Designing a minibinder for the acetolactate synthase small subunit

The surface covered by the binder was a largely helical face of the small, regulatory subunit of bacterial acetolactate synthase, together with nearby loops and part of a strand. All structures and binding outcomes here were predicted by computation, and none was measured in an experiment.

The target sequence: MNRHVLSVLVENQSGVLSRVAGLFSRRGYNIDSLSVGETEDPHISRMTIVVRCDDQILDQIKKQVKKLINVLTVVELDPERSVFRELALIKVKTNLTTRASVMEVVEIFRANTVDVATDSLTVAMTGDEAKINAFIELMKSYGIVEIVRTGLTAIERGSQALKSHEKSEKSEEESGNGEDVL

The starting binder, 64 residues long: MLLKRLTSPKGDARVFFLRRPDTGNIAINIEVDKPNGDTAYEVIDIPPEEFDALVEYYRELLAQ

Structure prediction before any mutation:
């Protein structure tokens, strides 16, 4: 099974999030993460959905999500042509002998210590999944109390907006990449 | 004093060392900047006795 990142533009109306999430739940599709927020257009929100499935199931998911009334665009993002980012808050066990070592790793990863307690440090980190996962892997040696992750958010590189891909994706399916707006 | 971070001559890669408190292994961490602006991370664990042997070899090499 491969990991896929979908970028979904939706009209910012009551119930839209529930309908999209409901589709995944009713169909038994496994979501690794889901994030949502308003775009530069306050009437439009972007959902970033990470799923693990084969290509045939992914095509089904894309088609089913596109059929929802308030869904404007569904695009799979290419990791090589996109920026992937996530915020993580990681609470790490510390004591008098390990605290300095943990703080050194935090500094090396260019993260921030946002809380200091008697027996723990809480670290805030933004970055791609590789950076966050590498930090978490190192912190396991000290002990992890808990992790909170926002889930992935993502945007295509370059000057084109995702909104400009609306309806041109039909041309892409027949003739290749949809670089023309129809 | 051990260097915590080494930077490649082109500035696109970094290496740092951390001793794991639970196993005692030396974690060698490698960061590599990609042309597209992303960074790759790799970690290799080496037993401390093998790391000590490498340090002794290097010291012998310098003494020649």
């Amino acid at each position: 099974m491969n990991r896929h990142v979908l970028s979904v533009l939706v009209e910012n109306q009551s119930g839209v999030l529930s309908r999209v999430a409901g589709l995944f739940s009713r169909r038994g599709y496994n979501i690794d993460s889901l994030s949502v927020g308003e775009t530069e257009d306050p009437h439009i929100s972007r959902m970033t959905i990470v799923v693990r499935c084969d290509d045939q199931i992914l095509d089904q998911i894309k088609k089913q999500v596109k059929k929802l009334i308030n869904v404007l665009t569904v695009v799979e993002l290419d990791p090589e042509r996109s920026v992937f980012r996530e915020l993580a808050l990681i609470k790490v066990k510390t004591n008098l002998t390990t605290r300095a070592s943990v703080m050194e790793v935090v500094e090396i990863f260019r993260a921030n210590t946002v809380d200091v307690a008697t027996d723990s440090l809480t670290v805030a980190m933004t970055g791609d999944e590789a950076k966050i996962n590498a930090f978490i892997e190192l912190m396991k040696s000290y002990g992890i109390v808990e992790i909170v992750r926002t889930g992935l958010t993502a945007i295509e590189r370059g000057s084109q907006a995702l909104k400009s891909h609306e309806k041109s994706e039909k041309s892409e399916e027949e003739s290749g990449n949809g670089e023309d707006v129809l | 004093m051990l260097l915590k971070r080494l930077t490649s001559p082109k500035g696109d890669a970094r290496v740092f060392f951390l001793r794991r408190p639970d196993t005692g292994n030396i974690a060698i961490n490698i960061e590599v900047d990609k042309p597209n602006g992303d960074t790759a991370y790799e970690v290799i664990d080496i037993p401390p006795e093998e790391f000590d042997a490498l340090v002794e070899y290097y010291r012998e090499l310098l003494a020649q």

Each trial changed the parent sequence, meaning the best binder so far, and was compared with it.

Trial 1. The binder received three strand changes: L to V at position 18, R to I at position 20 and E to R at position 31. The starting design had no reliable placement on the target, so the old contacts were unknown. The combination was computed to be unfavorable. It could not be placed either, leaving no contacts to explain why.

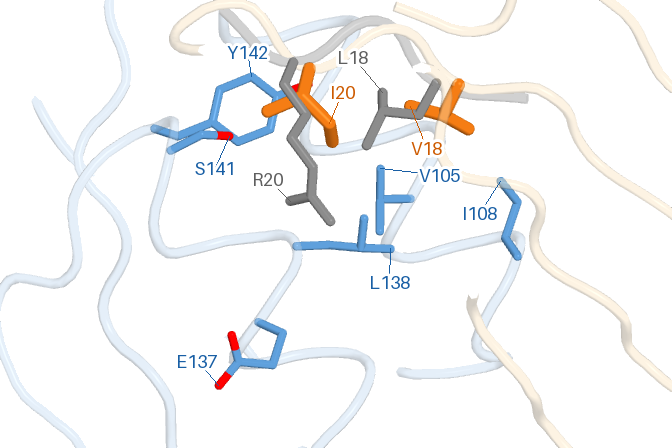
The changes at positions 18 and 20 near target E137, L138 and Y142, with old side chains gray, new ones orange and target residues blue. The close-ups each come from a single predicted structure, whose polar contacts are dashed; the discussion ignores those that don't recur across predictions.

Trial 2. Again with no known contacts, the changes were P to D at position 21, E to S at position 31 and N to D at position 36. They were expected to hurt. The binder's placement stayed uncertain, as did the cause.

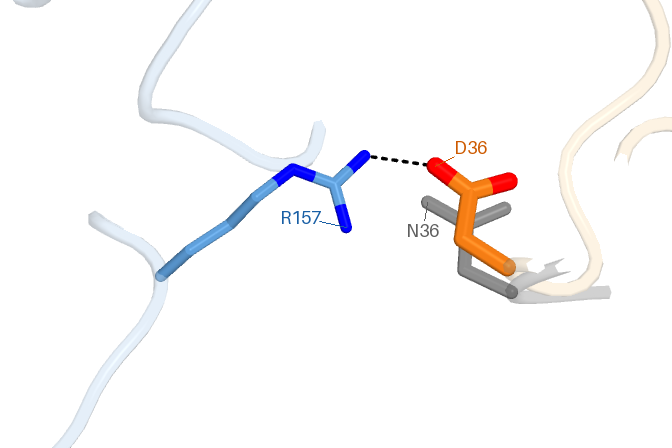
N to D at position 36 beside target R157, with the old binder overlaid on the new pose.

Trial 3. A single change, E to Y at position 31, replaced a third-strand residue with no established partner. The modelled interface improved greatly, and this became the parent sequence. The binder now had a definite placement, with its Y31 against target F109 and K131. The ring probably offered a broad surface to the phenylalanine and to the lysine's hydrocarbon stem.

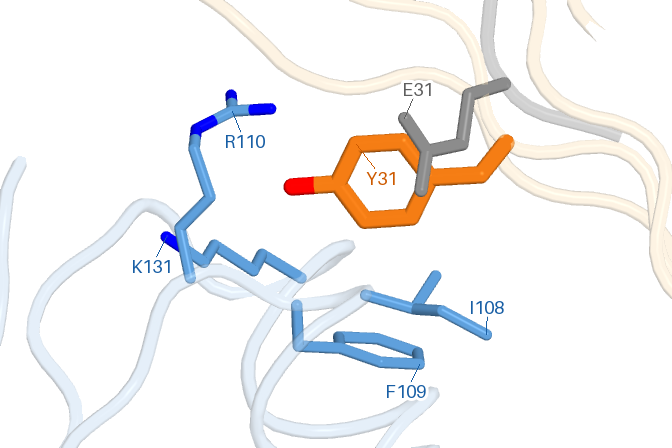
E to Y at position 31, with target F109, R110 and K131.

Trial 4. The changes were R to W at position 14, P to Q at position 21 and D to Y at position 38. Binder R14 had sat near target R110, and the proline against target S141 and Y142. The aspartate had formed salt bridges with target R85 and R157. The set was predicted to destabilize the complex severely, and no dependable placement remained. Losing the salt bridges was one plausible cause.

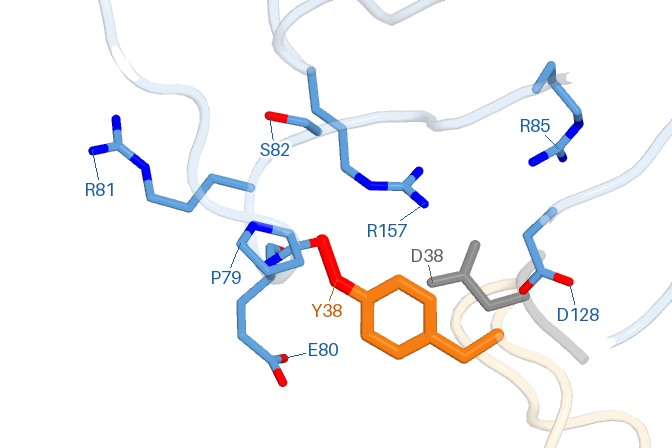
D to Y at position 38, with target R85, D128 and R157.

Trial 5. On the fourth strand came D to I at position 38 and T to Y at position 39. The aspartate had paired with those two arginines, while the threonine had touched target K131 and made a backbone hydrogen bond to target D128. The result was computed to be highly unfavorable. New contacts could not be assigned, but lost charge pairing or added bulk may have been responsible.

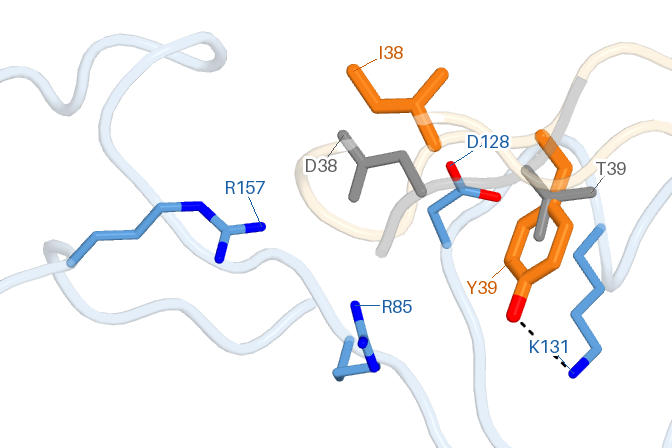
The changes at positions 38 and 39, with target R85, D128, K131 and R157.

Trial 6. N to L at position 29 replaced a third-strand residue that had only grazed target L138. The modelled interface deteriorated sharply. The leucine reached target F109, and the binder shifted, gaining contacts with target K131, E137 and Y142. However, binder F16, L18 and Y31 lost their respective contacts with target L138, Y142 and F109. The rearrangement apparently cost more than it returned in this parent sequence.

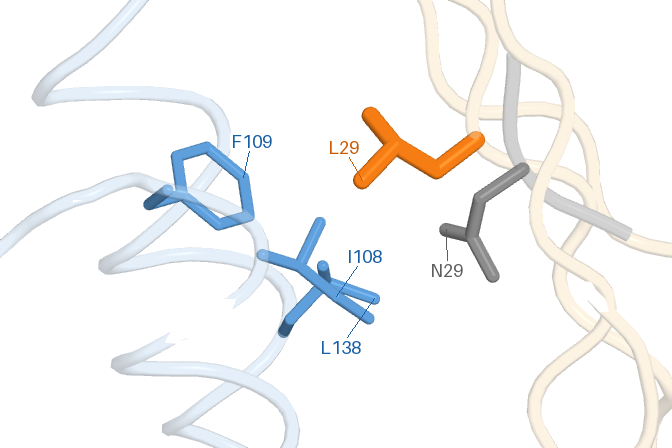
N to L at position 29, with target I108, F109 and L138.

Trial 7. L to F at position 18 enlarged a second-strand side chain that had rested on target Y142. This was expected to hurt badly, and the binder's placement became uncertain. Both residues are hydrophobic, so the rigid ring may simply have fitted poorly.

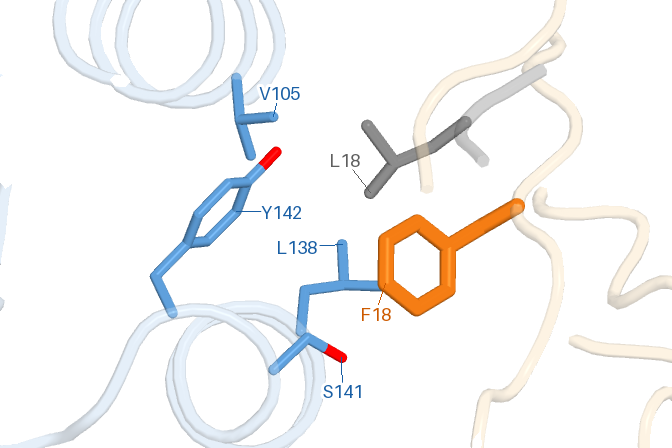
L to F at position 18, among target V105, L138 and Y142.

Trial 8. N to Y at position 36 altered a loop residue that had lain against target R157 and made a backbone hydrogen bond to it. The change was predicted to destabilize the complex strongly. No reliable arrangement emerged. Asparagine adopts turn geometries less accessible to tyrosine, so the loop's shape may have suffered.

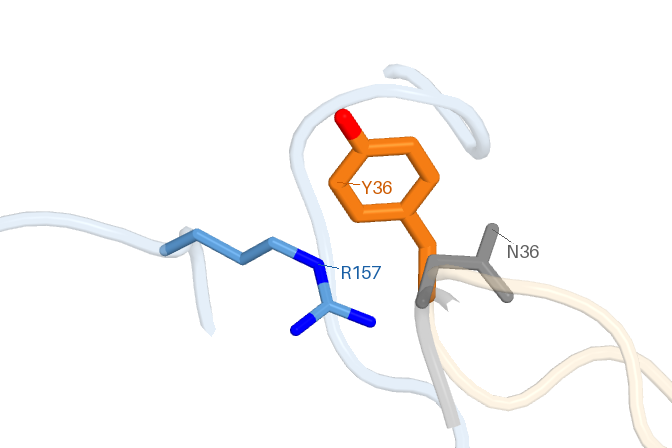
N to Y at position 36, beside target R157.

Trial 9. The changes were D to E at position 22, Y to F at position 31 and D to N at position 33. In that order, the old residues had hydrogen-bonded to target S141, touched target F109 and K131, and formed a salt bridge with target R110. Together the changes were computed to be very unfavorable, leaving no clear placement. Each was chemically conservative, and none could be blamed alone.

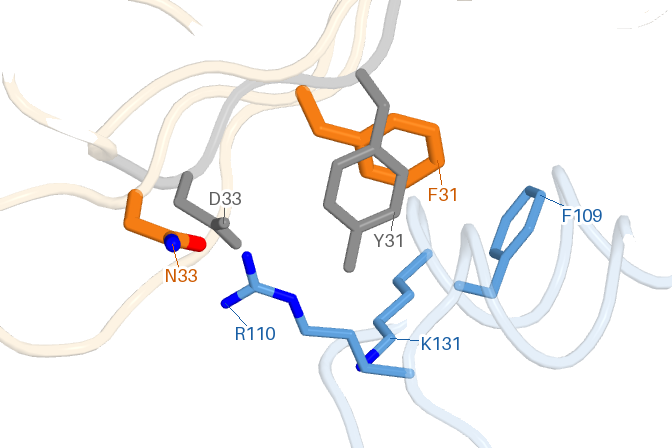
The changes at positions 31 and 33, with target F109, R110 and K131.

Trial 10. T to V at position 39 came with Y to S at position 41. The threonine had contacted target D128 and K131, and the tyrosine target A134. The pair was expected to hurt considerably, and the binder could no longer be located reliably. Removing the ring may have stripped away useful packing, though the threonine's hydroxyl went too.

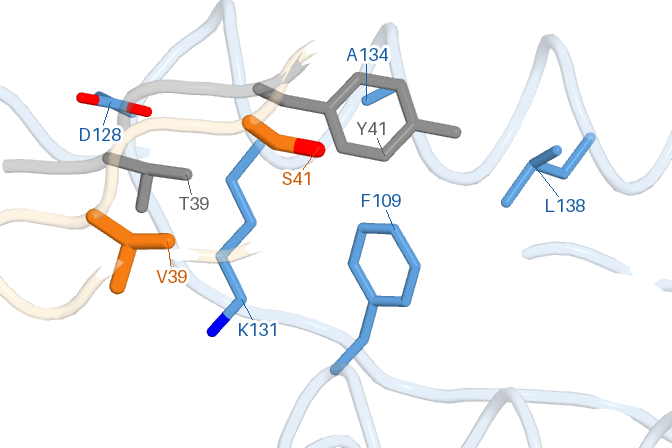
The changes at positions 39 and 41, with target D128, K131 and A134.

Trial 11. This trial combined P to K at position 9, N to L at position 29 and F to Y at position 51. The asparagine had brushed target L138, while the other two, in a loop and the helix, had no lasting target contact. The trio was predicted to stabilize the complex and was carried forward. Binder L29 met target F109, and the binder shifted much as in trial 6, now also setting its V43 against target A134. Binder K9 and Y51 made no consistent contact, yet one or both evidently mattered, since leucine alone had fared poorly. The contacts did not reveal how.

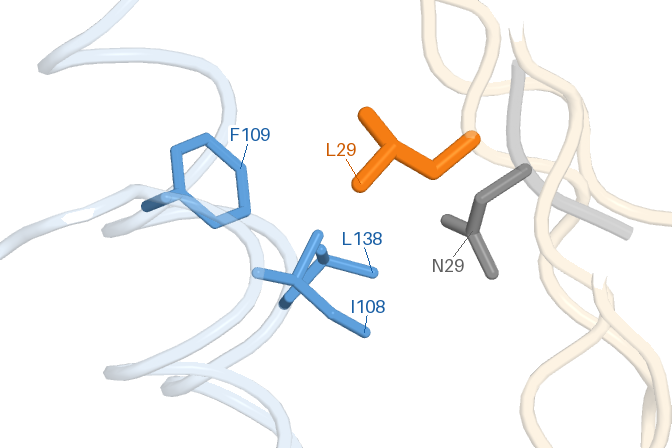
N to L at position 29, near target I108, F109 and L138.

Trial 12. The changes were R to E at position 5, D to E at position 22 and Y to F at position 41. The arginine had grazed target I108, the aspartate had hydrogen-bonded to target S141, and the tyrosine had covered target F109 and K131. The modelled interface deteriorated markedly. Binder F41 kept the ring's contacts, but binder E5 had no stable partner and E22 scarcely reached target S141. Binder M1 and R20 also lost contacts with target Y142 and S141, respectively, suggesting that this end had loosened.

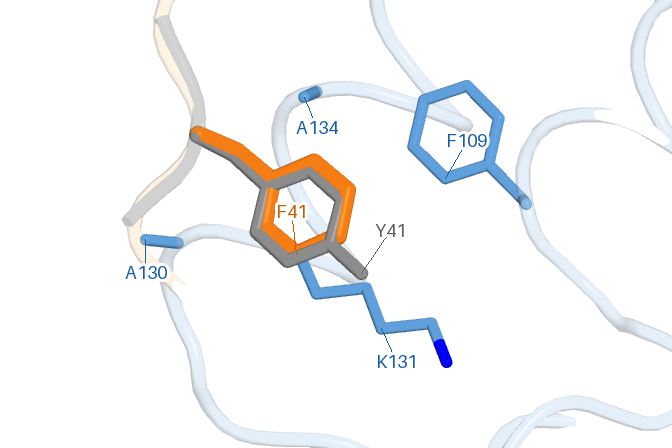
Y to F at position 41, with target F109, K131 and A134.

Trial 13. L to Y at position 18 accompanied Y to W at position 31. The leucine had rested on target L138, and the old tyrosine had lightly touched target I108 and R110. The pair was computed to be strongly unfavorable, with no trustworthy placement. Crowding at position 18 would fit trial 7, although the tryptophan could have contributed.

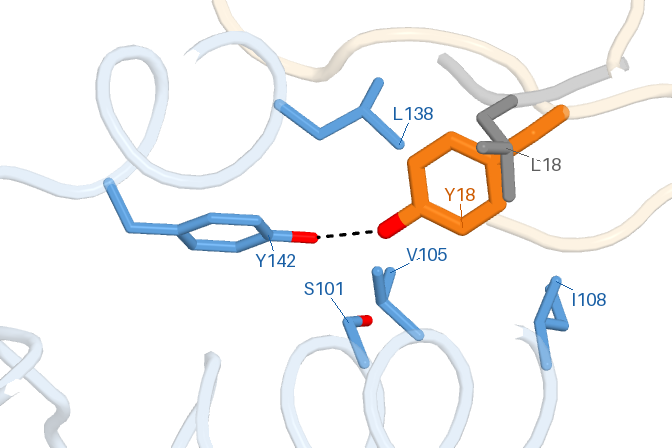
L to Y at position 18, among target V105, I108, L138 and Y142.

Trial 14. Y to E at position 31 came with L to R at position 54. The tyrosine had only skimmed target I108 and R110, and the helical leucine had no regular target partner. The modelled interface improved, giving a new parent sequence. Binder E31 formed a salt bridge with target R110, while binder Y41 and V43 extended to target A130 and E137, respectively. With binder L29 now covering target F109, position 31 was probably free to pair charges instead. Binder R54 made no persistent contact, but an indirect contribution remained possible.

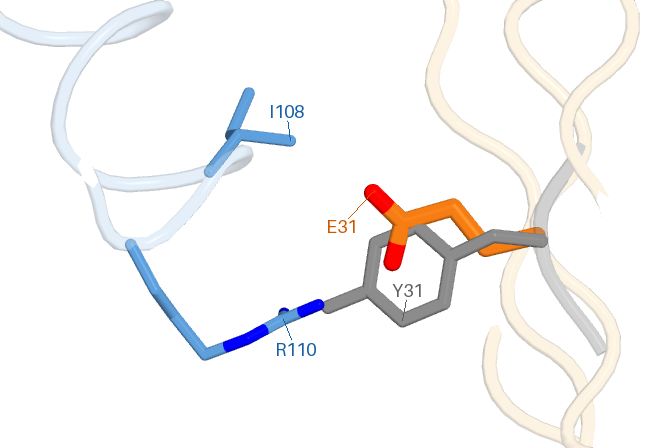
Y to E at position 31, with target I108 and R110.

Trial 15. The changes were R to A at position 5, L to G at position 18 and N to G at position 36. The old residues had, respectively, brushed target I108, leaned on target L138 and held target R157. The set was predicted to destabilize the complex. The first two contacts vanished, the third became marginal, and binder L2 lost its backbone hydrogen bond to target E104. Reduced packing and glycine's flexibility were likely reasons.

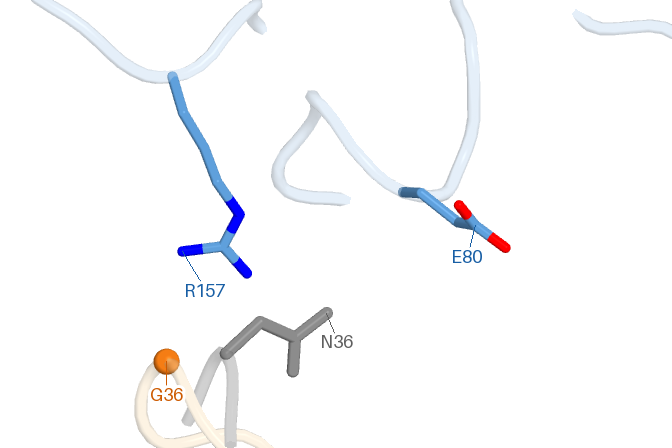
N to G at position 36, with target E80 and R157.

Trial 16. Next came R to T at position 20, P to Y at position 21 and V to K at position 43. The arginine had bonded to target E137 and S141, the proline had touched target S141 and Y142, and the valine target A134, E137 and L138. The combination was expected to hurt greatly. Binder Y21 added target T98 and binder K43 kept the valine's partners, but binder T20 hardly reached target S141, and binder D22 lost its hydrogen bond there. Disrupting this polar network may have outweighed the gains.

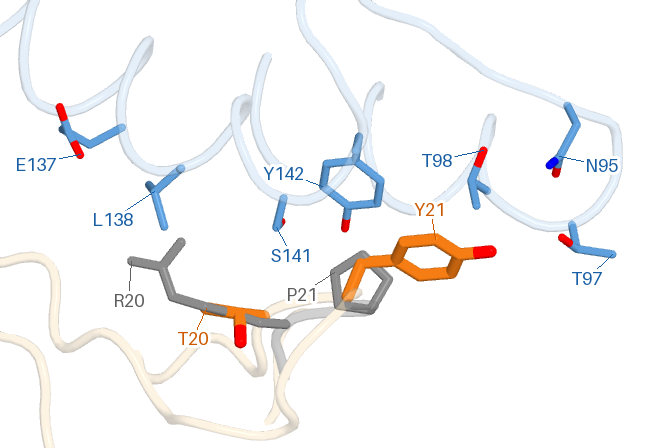
The changes at positions 20 and 21, with target T98, E137, S141 and Y142.

Trial 17. D to N at position 22 and E to R at position 31 replaced partners of target S141 and R110, respectively. The result was computed to be roughly neutral, and the parent sequence stayed. Binder N22 preserved the hydrogen bond. Binder R31 sat near the like charge of target R110 but hydrogen-bonded to the backbone of target I108, while binder D33 took over the salt bridge. These gains and some added packing apparently offset the repulsion and the contacts lost by binder R20.

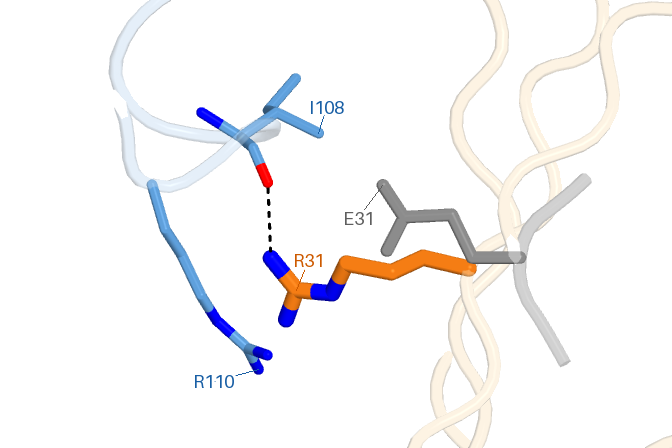
E to R at position 31, with target I108 and R110.

Trial 18. R to K at position 20 replaced a residue that had formed a salt bridge with target E137 and hydrogen bonds to its backbone and to target S141. The modelled interface fared about the same, and the change was not kept. Lysine merely rested on target S141, suggesting that the arginine's bonds were dispensable when a long, positive side chain remained.

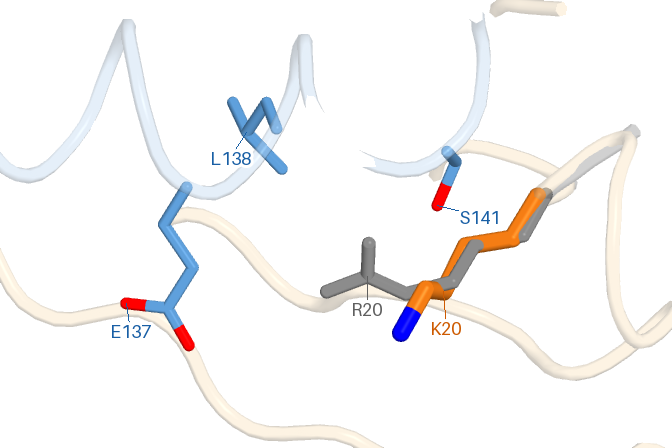
R to K at position 20, with target E137, L138 and S141.

The best design overall came from trial 14: MLLKRLTSKKGDARVFFLRRPDTGNIAILIEVDKPNGDTAYEVIDIPPEEYDARVEYYRELLAQ

It carried P to K at position 9, N to L at position 29, F to Y at position 51 and L to R at position 54, with position 31 back at glutamate. Its interface was confidently modelled and computed to be far more favorable than the start.

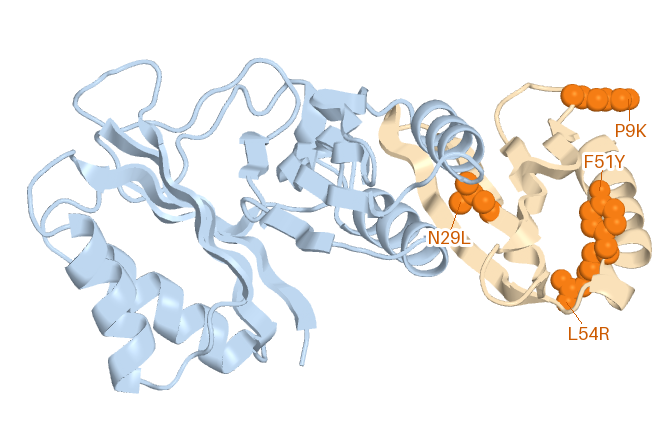
The whole final complex, with the target pale blue, the binder pale orange and side chains differing from the start as orange spheres.

Overall, the predictions favored a binder sheet with a hydrophobic center. Binder F16, L18 and L29 covered target I108, F109 and L138, while binder Y41 and V43 extended across target A134. Leucine suited position 18, but at position 29 it helped only alongside the changes at positions 9 and 51. Position 31 also depended on context, favoring tyrosine when it covered target F109 and later accepting either charge, with a binder acid paired to target R110 in both cases.

At the edges, the predictions favored polar partners: binder D38 for target R85 and R157, binder N36 for target R157, and, near target S141, arginine or lysine at position 20 and aspartate or asparagine at position 22, on either side of binder P21. They argued most directly against aromatic bulk at positions 18 and 36. Glycine at those sites, glutamate at position 22, serine at position 41 and loss of the acid at position 38 also looked worth avoiding, although each was tried only alongside other changes.